Target, large ribosomal subunit protein mL49 from Agaricomycetes: MRPRGLLKNARALTTSSVAASSSAPLQLAYDVPRNSNGSLPVYTDIRNGGTRHLTLIRNVEGNATRLADDIQQTLFPADSSEAARLKIRVHQNRHLILSGGRWKHSVVEWLSTKGF

Starting minibinder, 89 residues: DEFTEEDYLELKYQVYVKIRAGKRLIKEKEGKVGEENRYLVDDFLEFIDFVTYKIRRGVDAKELRDFLEEISDQYDFLLELFEEEERKN

Folding the sequences together gives this model.
Amino acid sequence: MRPRGLLKNARALTTSSVAASSSAPLQLAYDVPRNSNGSLPVYTDIRNGGTRHLTLIRNVEGNATRLADDIQQTLFPADSSEAARLKIRVHQNRHLILSGGRWKHSVVEWLSTKGF
Amino acid sequence: DEFTEEDYLELKYQVYVKIRAGKRLIKEKEGKVGEENRYLVDDFLEFIDFVTYKIRRGVDAKELRDFLEEISDQYDFLLELFEEEERKN
């Protein structure tokens, strides 16, 4: 019948690129539930007495590794300095730990555009 | 762009207010944090010590604004962390 993945906003590109022909339906393999205050669960943690900033995405449901891969590939343009600095670690298939910069605002915006 | 000495002193005051609020929150609630999350409380305590040290040596307004934002972000995180831990019993 109709593959749902062809309805993706950016992937549907009405002019040049067509929907991806990946081996699986284009649906998200993860969920990022909002916290008890109704906010996206994106937080700042600072280590080494102020010299290392971490951005945390907590309580991811489903495939957290896929979320990490999607963020790594699409948060910033591939040739940007931000993409080169961004490092993502997955903890217990539940939390993402992002380093290499101060990514909270970018991550919140990215999650919002995905519908979370 | 106009940044007065009074504005600087107010910023510094707000940083210290947030530091004291964070210490109080931890004193009241740290017993509820699980071992796997204890390092997040320690990270905050180390950071506010670092901020206190930097302010005593003298910092510019940009650093003070950054510190206030960073401390506030971590304070909000600790609040959510303690709420999560309470739900676990």
């Amino acid at each position: 019948m109709r593959p749902r993945g062809l309805l993706k906003n950016a992937r549907a590109l009405t002019t040049s690129s067509v929907a991806a022909s990946s081996s699986a339906p284009l649906q998200l393999a993860y969920d990022v539930p909002r916290n008890s205050n109704g906010s996206l669960p994106v937080y700042t943690d600072i280590r080494n007495g102020g010299t290392r900033h971490l951005t945390l995405i907590r309580n991811v449901e489903g495939n957290a590794t896929r979320l990490a891969d999607d963020i790594q590939q699409t948060l910033f343009p591939a040739d940007s300095s931000e993409a080169a600095r961004l490092k993502i670690r997955v903890h217990q298939n539940r939390h993402l730990i992002l380093s290499g910069g101060r990514w909270k605002h970018s991550v919140v915006e990215w999650l919002s555009t995905k519908g979370f | 762009d106009e940044f007065t000495e009074e504005d600087y002193l107010e910023l510094k005051y707000q940083v210290y207010v947030k530091i004291r609020a964070g210490k109080r929150l931890i004193k009241e609630k740290e017993g509820k944090v699980g071992e796997e999350n204890r390092y997040l409380v320690d990270d905050f305590l180390e950071f506010i010590d670092f901020v206190t040290y930097k302010i005593r040596r003298g910092v510019d307004a940009k650093e003070l604004r950054d510190f206030l934002e960073e401390i506030s972000d971590q304070y909000d995180f600790l609040l959510e962390l303690f709420e999560e831990e309470e739900r676990k019993n």

The target site comprised strands carrying Tyr43, Thr44, Asp45, Ile46, Arg47, Leu56 and Arg58, a polar loop around Ser36, a loop containing Gly49 and Gly50, and a basic patch at Arg102 and Lys104. The binder engaged it through helices 2 and 3. All structures and binding effects described here came from computation rather than measurement. Below, residues belong to the binder unless assigned to the target, and the incumbent is the best design so far.

## Variant 1: position 73

The variant with serine in place of Asp73 was set against the starting design, and its predicted binding was inferior. Asp73, on helix 3, had formed a salt bridge with target Lys104. The variant could not be placed reliably, but losing that charge pair was a plausible cause.

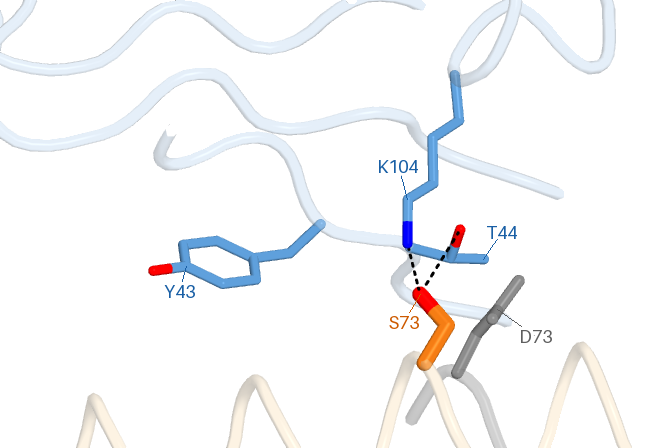
Serine (orange) in place of Asp73 (gray), with target Tyr43, Thr44 and Lys104 in blue. Each close-up shows one of several predicted models, with close polar atoms joined by dashes; the discussion ignores those that don't recur across predictions.

## Variant 2: positions 40, 50 and 80

For asparagine in place of Leu40, methionine in place of Phe50 and arginine in place of Glu80, the computed binding call was a large loss. Leu40 had rested against target Asp45, Phe50 against target Gly49 and Gly50, and Glu80 against target Asn35, Ser36 and Tyr43. No dependable arrangement emerged, and no single change could be blamed.

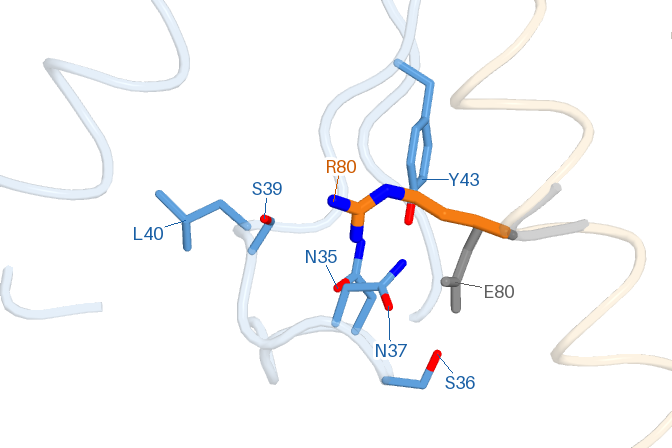
Arginine in place of Glu80, overlaid on the earlier pose near target Asn35, Ser36 and Tyr43.

## Variant 3: positions 70, 73 and 80

Asparagine in place of Glu70, glutamate in place of Asp73 and aspartate in place of Glu80 were expected to strengthen binding. Asn70 kept contact with target Ile46 but released target His53 and Arg102. The longer Glu73 retained the bridge to target Lys104 and added a hydrogen bond to target Thr44, while Asp80 hydrogen-bonded to target Asn35, Asn37 and Tyr43. This network may have outweighed the losses. All three changes were carried forward.

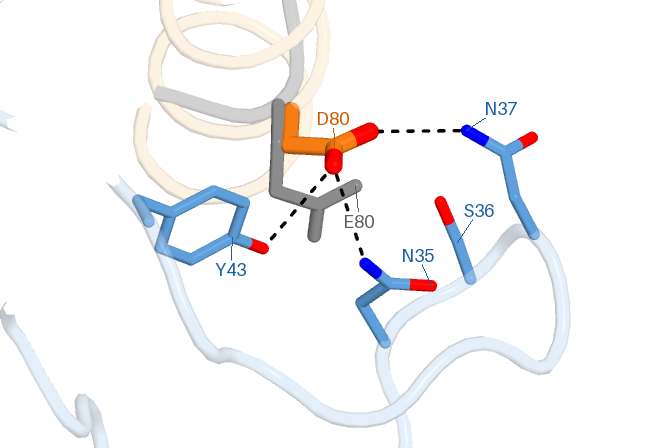
Aspartate in place of Glu80, with target Asn35, Ser36, Asn37 and Tyr43.

## Variant 4: positions 84 and 88

When tyrosines were introduced in place of Glu84 and Lys88, modelled binding declined sharply, leaving no trustworthy pose. Glu84 had paired with target Arg58 and hydrogen-bonded to target Asn59. Any relief of repulsion between Lys88 and target Arg94 was apparently insufficient.

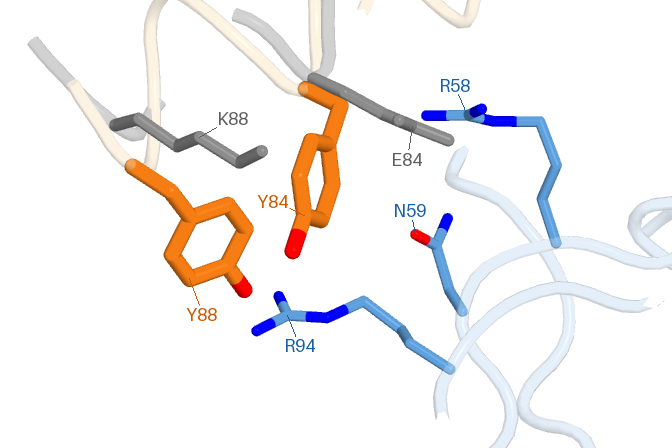
Tyrosines in place of Glu84 and Lys88, with target Arg58, Asn59 and Arg94.

## Variant 5: positions 77, 81 and 83

Bearing tyrosine in place of Phe77, asparagine in place of Leu81 and tyrosine in place of Glu83, the binder was predicted to bind far less strongly. Phe77 had covered target Tyr43, Leu56 and Arg58, Leu81 had grazed that arginine, and Glu83 had hydrogen-bonded to target Ser36. Added polarity at 77 and 81 may have disturbed packing, but the complex was too uncertain to tell.

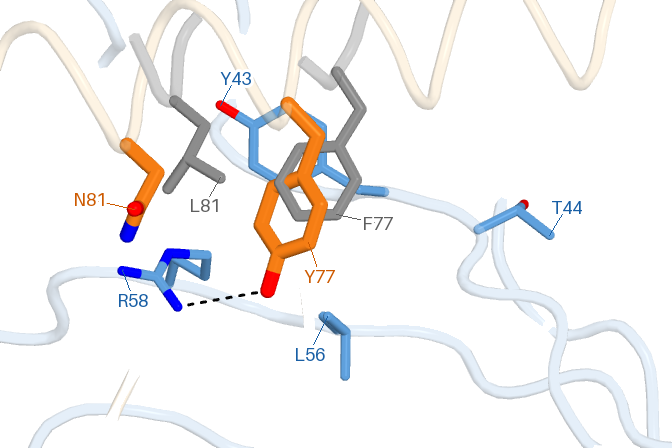
Tyrosine in place of Phe77 and asparagine in place of Leu81, with target Tyr43, Leu56 and Arg58.

## Variant 6: positions 43, 84 and 87

Against the incumbent, serine in place of Asp43, aspartate in place of Glu84 and lysine in place of Arg87 gave far inferior predicted binding. Asp43 had bridged to target Arg47 despite the like charge of target Asp45, Glu84 had bridged to target Arg58, and Arg87 had brushed target Ser36. Disrupted bridges were a possible cause, though the new geometry remained unresolved.

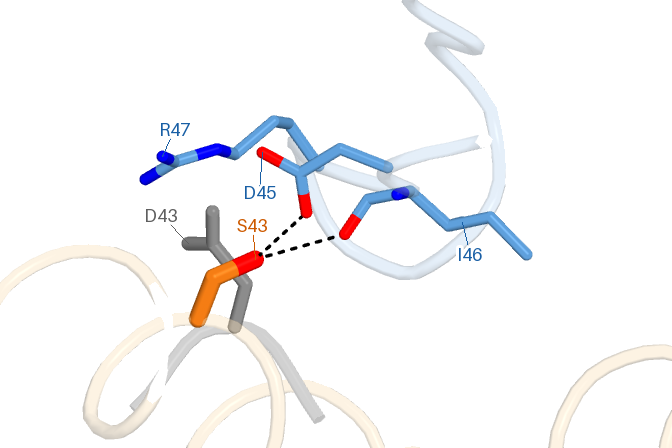
Serine in place of Asp43, with target Asp45, Ile46 and Arg47.

## Variant 7: positions 36 and 77

The computed call for aspartates in place of Glu36 and Phe77 was essentially no change. The binder shifted, with Asp36 remaining peripheral. Asp77 stayed against target Tyr43 but traded contact with target Leu56 and Arg58 for a hydrogen bond to the target Thr44 backbone and a bridge to target Lys104. Gains and losses seemingly balanced, and the incumbent stood.

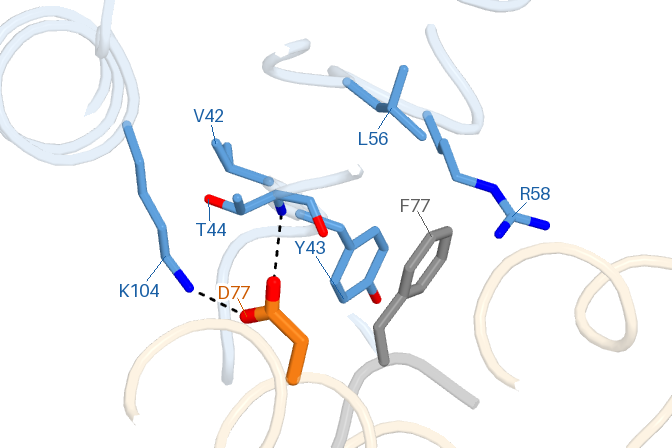
Aspartate in place of Phe77, with target Tyr43, Thr44, Leu56 and Lys104.

## Variant 8: position 84

Aspartate in place of Glu84, alone, was expected to weaken binding. The shorter acid hydrogen-bonded to target Ser36 but gave up target Arg58 and Asn59. The new bonds apparently did not repay the lost salt bridge, and the change was dropped.

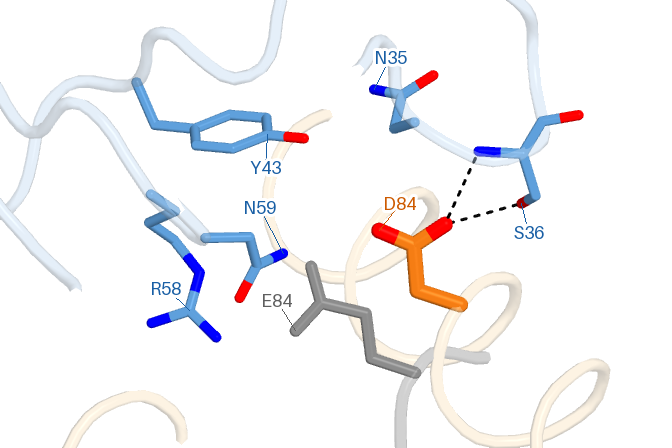
Aspartate in place of Glu84, with target Ser36, Arg58 and Asn59.

## Variant 9: positions 13, 77 and 87

When arginine in place of Tyr13, aspartate in place of Phe77 and lysine in place of Arg87 were introduced, modelled binding improved. Asp77 again engaged target Tyr43, Thr44 and Lys104, and Lys87 hydrogen-bonded to target Asn37 and the target Ser36 backbone. Binder Tyr39 and Asn37 took up target Leu56 and Arg58, respectively. Position 13, on helix 1, made no lasting target contact. The bonds from Lys87 may explain the advantage over variant 7, although no variant isolated them. All three changes were kept.

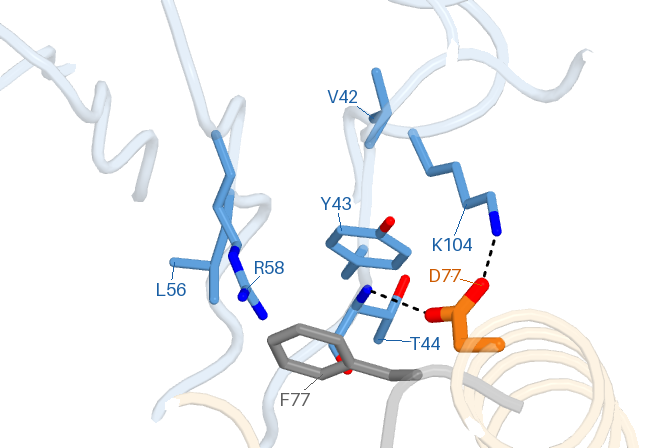
Aspartate in place of Phe77, with target Tyr43, Thr44, Arg58 and Lys104.

## Variant 10: positions 36, 50 and 73

With glutamine in place of Glu36, tyrosine in place of Phe50 and arginine in place of Glu73, the binder was predicted to bind much less strongly and had no reliable placement. Glu36 had been marginal, whereas Phe50 had covered the target's glycine pair and Glu73 had engaged target Thr44, Arg102 and His105. Charge reversal beside the basic patch was a likely contributor.

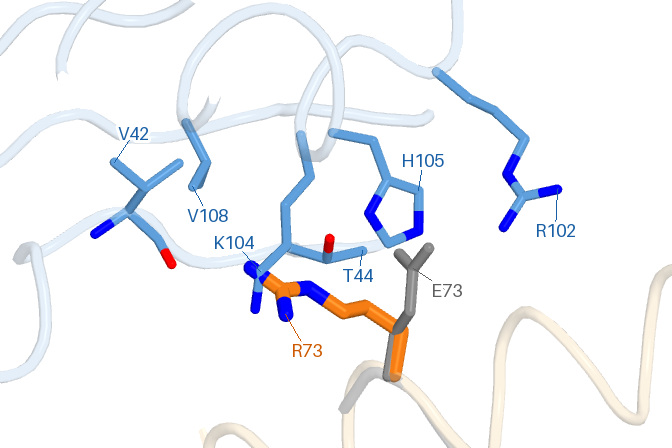
Arginine in place of Glu73, overlaid on the earlier pose near target Thr44, Arg102, Lys104 and His105.

## Variant 11: position 84

Aspartate in place of Glu84 was set against the current incumbent, and predicted binding was superior. Unlike in variant 8, Glu84 had no bridge to target Arg58 to lose. Asp84 preserved contact with target Asn35 and the target Ser36 backbone while adding a hydrogen bond to that serine's side chain. Shortening apparently now cost little, and the change was retained.

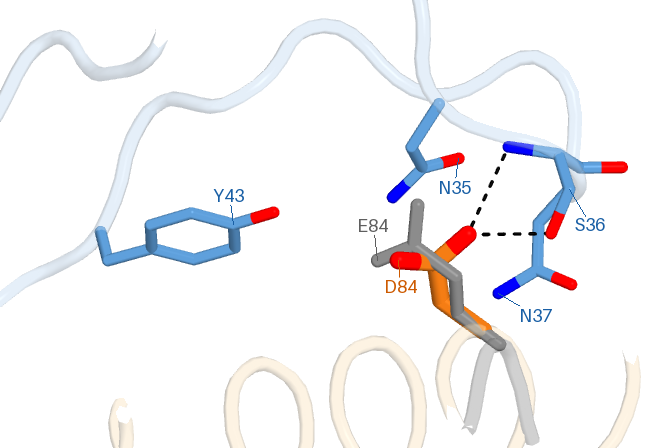
Aspartate in place of Glu84, with target Asn35, Ser36 and Asn37.

## Variant 12: positions 43, 47 and 83

For glutamine in place of Asp43, arginine in place of Phe47 and tyrosine in place of Glu83, the computed call was a large loss, with no well-defined complex. Glu83 had scarcely reached the target. The likelier causes were removing the charge partner of target Arg47 and replacing a ring that lay against target Ile46 and Gly50 with a cation.

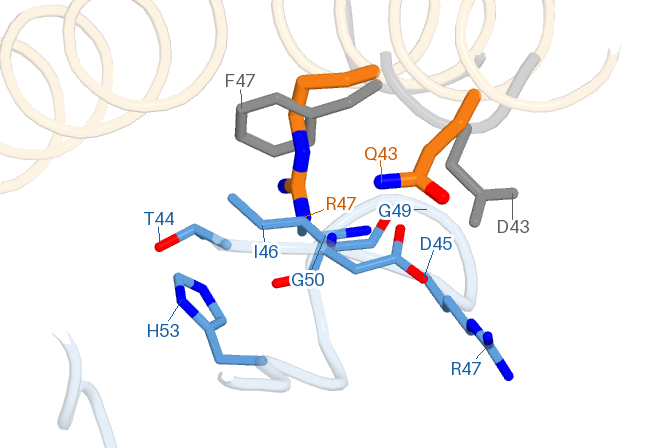
Glutamine in place of Asp43 and arginine in place of Phe47, overlaid on the earlier pose near target Ile46, Arg47 and Gly50.

## Variant 13: positions 81 and 83

Isoleucine in place of Leu81 and aspartate in place of Glu83 were expected to strengthen binding, and both were kept. Their own contacts did not explain the gain: Ile81 still lay against target Tyr43, and Asp83 only skimmed target Asn37. Elsewhere, Asp66 bridged to target Arg102 and Gln74 settled against target Thr44, suggesting an indirect effect.

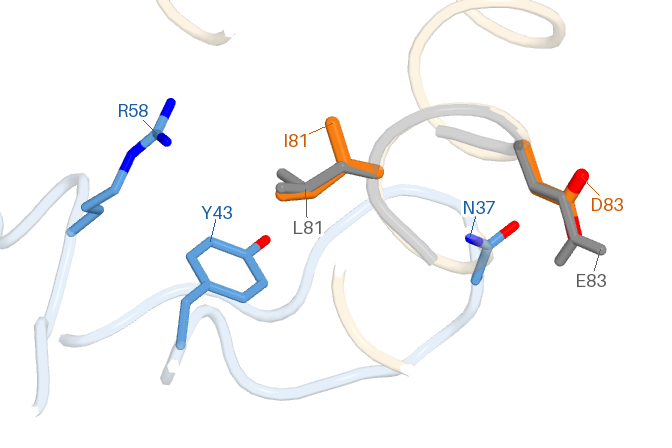
Isoleucine in place of Leu81 and aspartate in place of Glu83, with target Asn37, Tyr43 and Arg58.

## Variant 14: position 73

When arginine alone was introduced in place of Glu73, modelled binding declined steeply. Hydrogen bonds to target Thr44 and His105 disappeared, leaving only glancing contacts, and neighbouring Glu69 and Asn70 lost their bonds to target Arg102. This suggested repulsion by the basic patch and, with variant 1, a preference for an acid here.

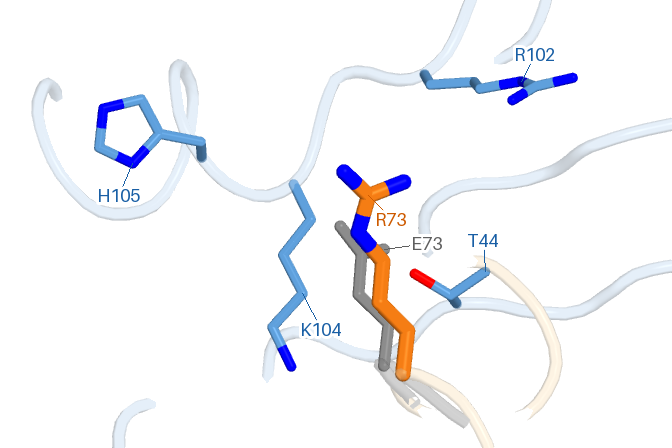
Arginine in place of Glu73, with target Thr44, Arg102, Lys104 and His105.

## Variant 15: position 5

Bearing arginine in place of Glu5, the binder was predicted to bind with about the same strength. Neither residue held contact with the target from helix 1, which probably explained the tolerance. New bonds elsewhere, to target His53 and Arg102, brought no evident benefit, and the change was not kept.

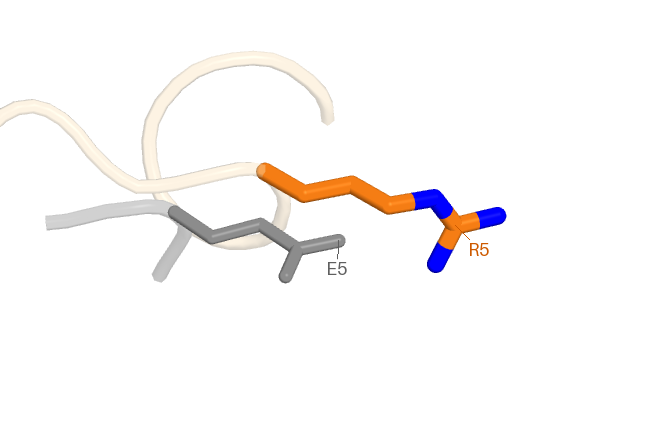
Arginine in place of Glu5, with no target residue close enough to show.

## Variant 16: positions 77 and 87

Compared with the incumbent, isoleucine in place of Asp77 and asparagine in place of Lys87 gave far inferior predicted binding. In a shifted pose, Ile77 touched target Tyr43, Asp45 and Leu56 but lacked the polar bonds to target Thr44 and Lys104. Asn87 disengaged from the target's polar loop, and Asp66 and Glu69 lost target Arg102. The added packing seemingly could not compensate.

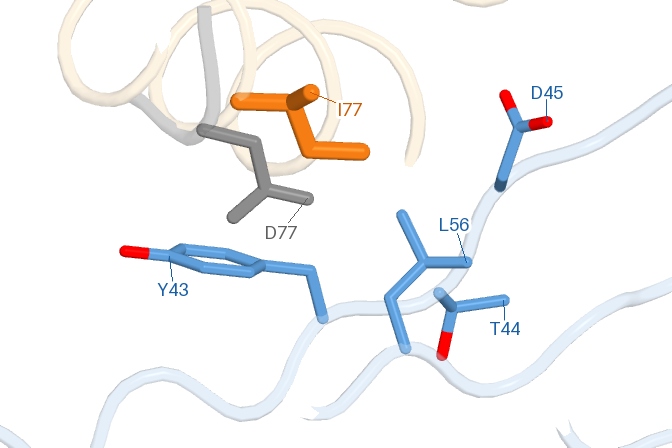
Isoleucine in place of Asp77, with the old binder overlaid on the new pose near target Tyr43, Thr44, Asp45 and Leu56.

## Variant 17: positions 74 and 87

The computed call for arginine in place of Gln74 and isoleucine in place of Lys87 was a large loss, without a credible pose. Gln74 had fitted against target Thr44 and Ile46, where arginine may have been too bulky. Isoleucine's side chain could not reproduce the hydrogen bond to target Asn37. Either change could have been responsible.

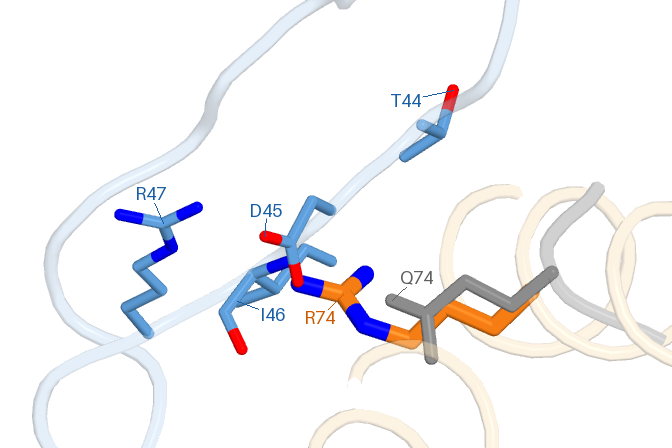
Arginine in place of Gln74, overlaid on the earlier pose near target Thr44 and Ile46.

## The resulting design

Variant 13 was best overall, combining the changes from variants 3, 9, 11 and 13. It was predicted to bind far better than the starting design, with a confidently modelled interface.

Final sequence: DEFTEEDYLELKRQVYVKIRAGKRLIKEKEGKVGEENRYLVDDFLEFIDFVTYKIRRGVDAKELRDFLENISEQYDDLLDIFDDEEKKN

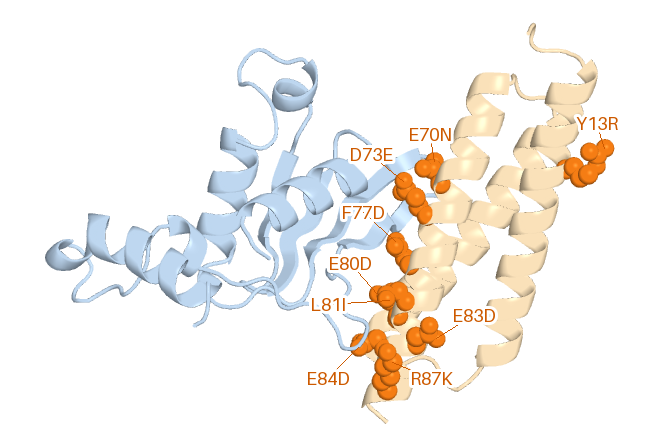
The final complex, with the target pale blue, the binder pale orange and side chains differing from the start as orange spheres.

The predictions favored an acidic helix 3, with Asp66 and Glu69 facing target Arg102, Glu73 bonding to target Thr44 and His105, and Asp77 linking target Thr44 and Lys104. The evidence for an acid was most direct at 73. The target's polar loop suited the hydrogen-bonding side chains of Asp80, Asp84 and Lys87, although Asp84 helped only once the bridge from that position to target Arg58 was already gone.

The favored design also placed Ile81 on target Tyr43, and Asn70 and Gln74 on target Ile46. On helix 2, Phe47 and Phe50 covered the target's glycine loop and Asp43 paired with target Arg47. Support for these positions came only from contacts and combined changes. The predictions argued against serine and especially arginine at 73 and, less directly, against arginine at 47, 74 or 80 and isoleucine in place of the polar residues at 77 and 87.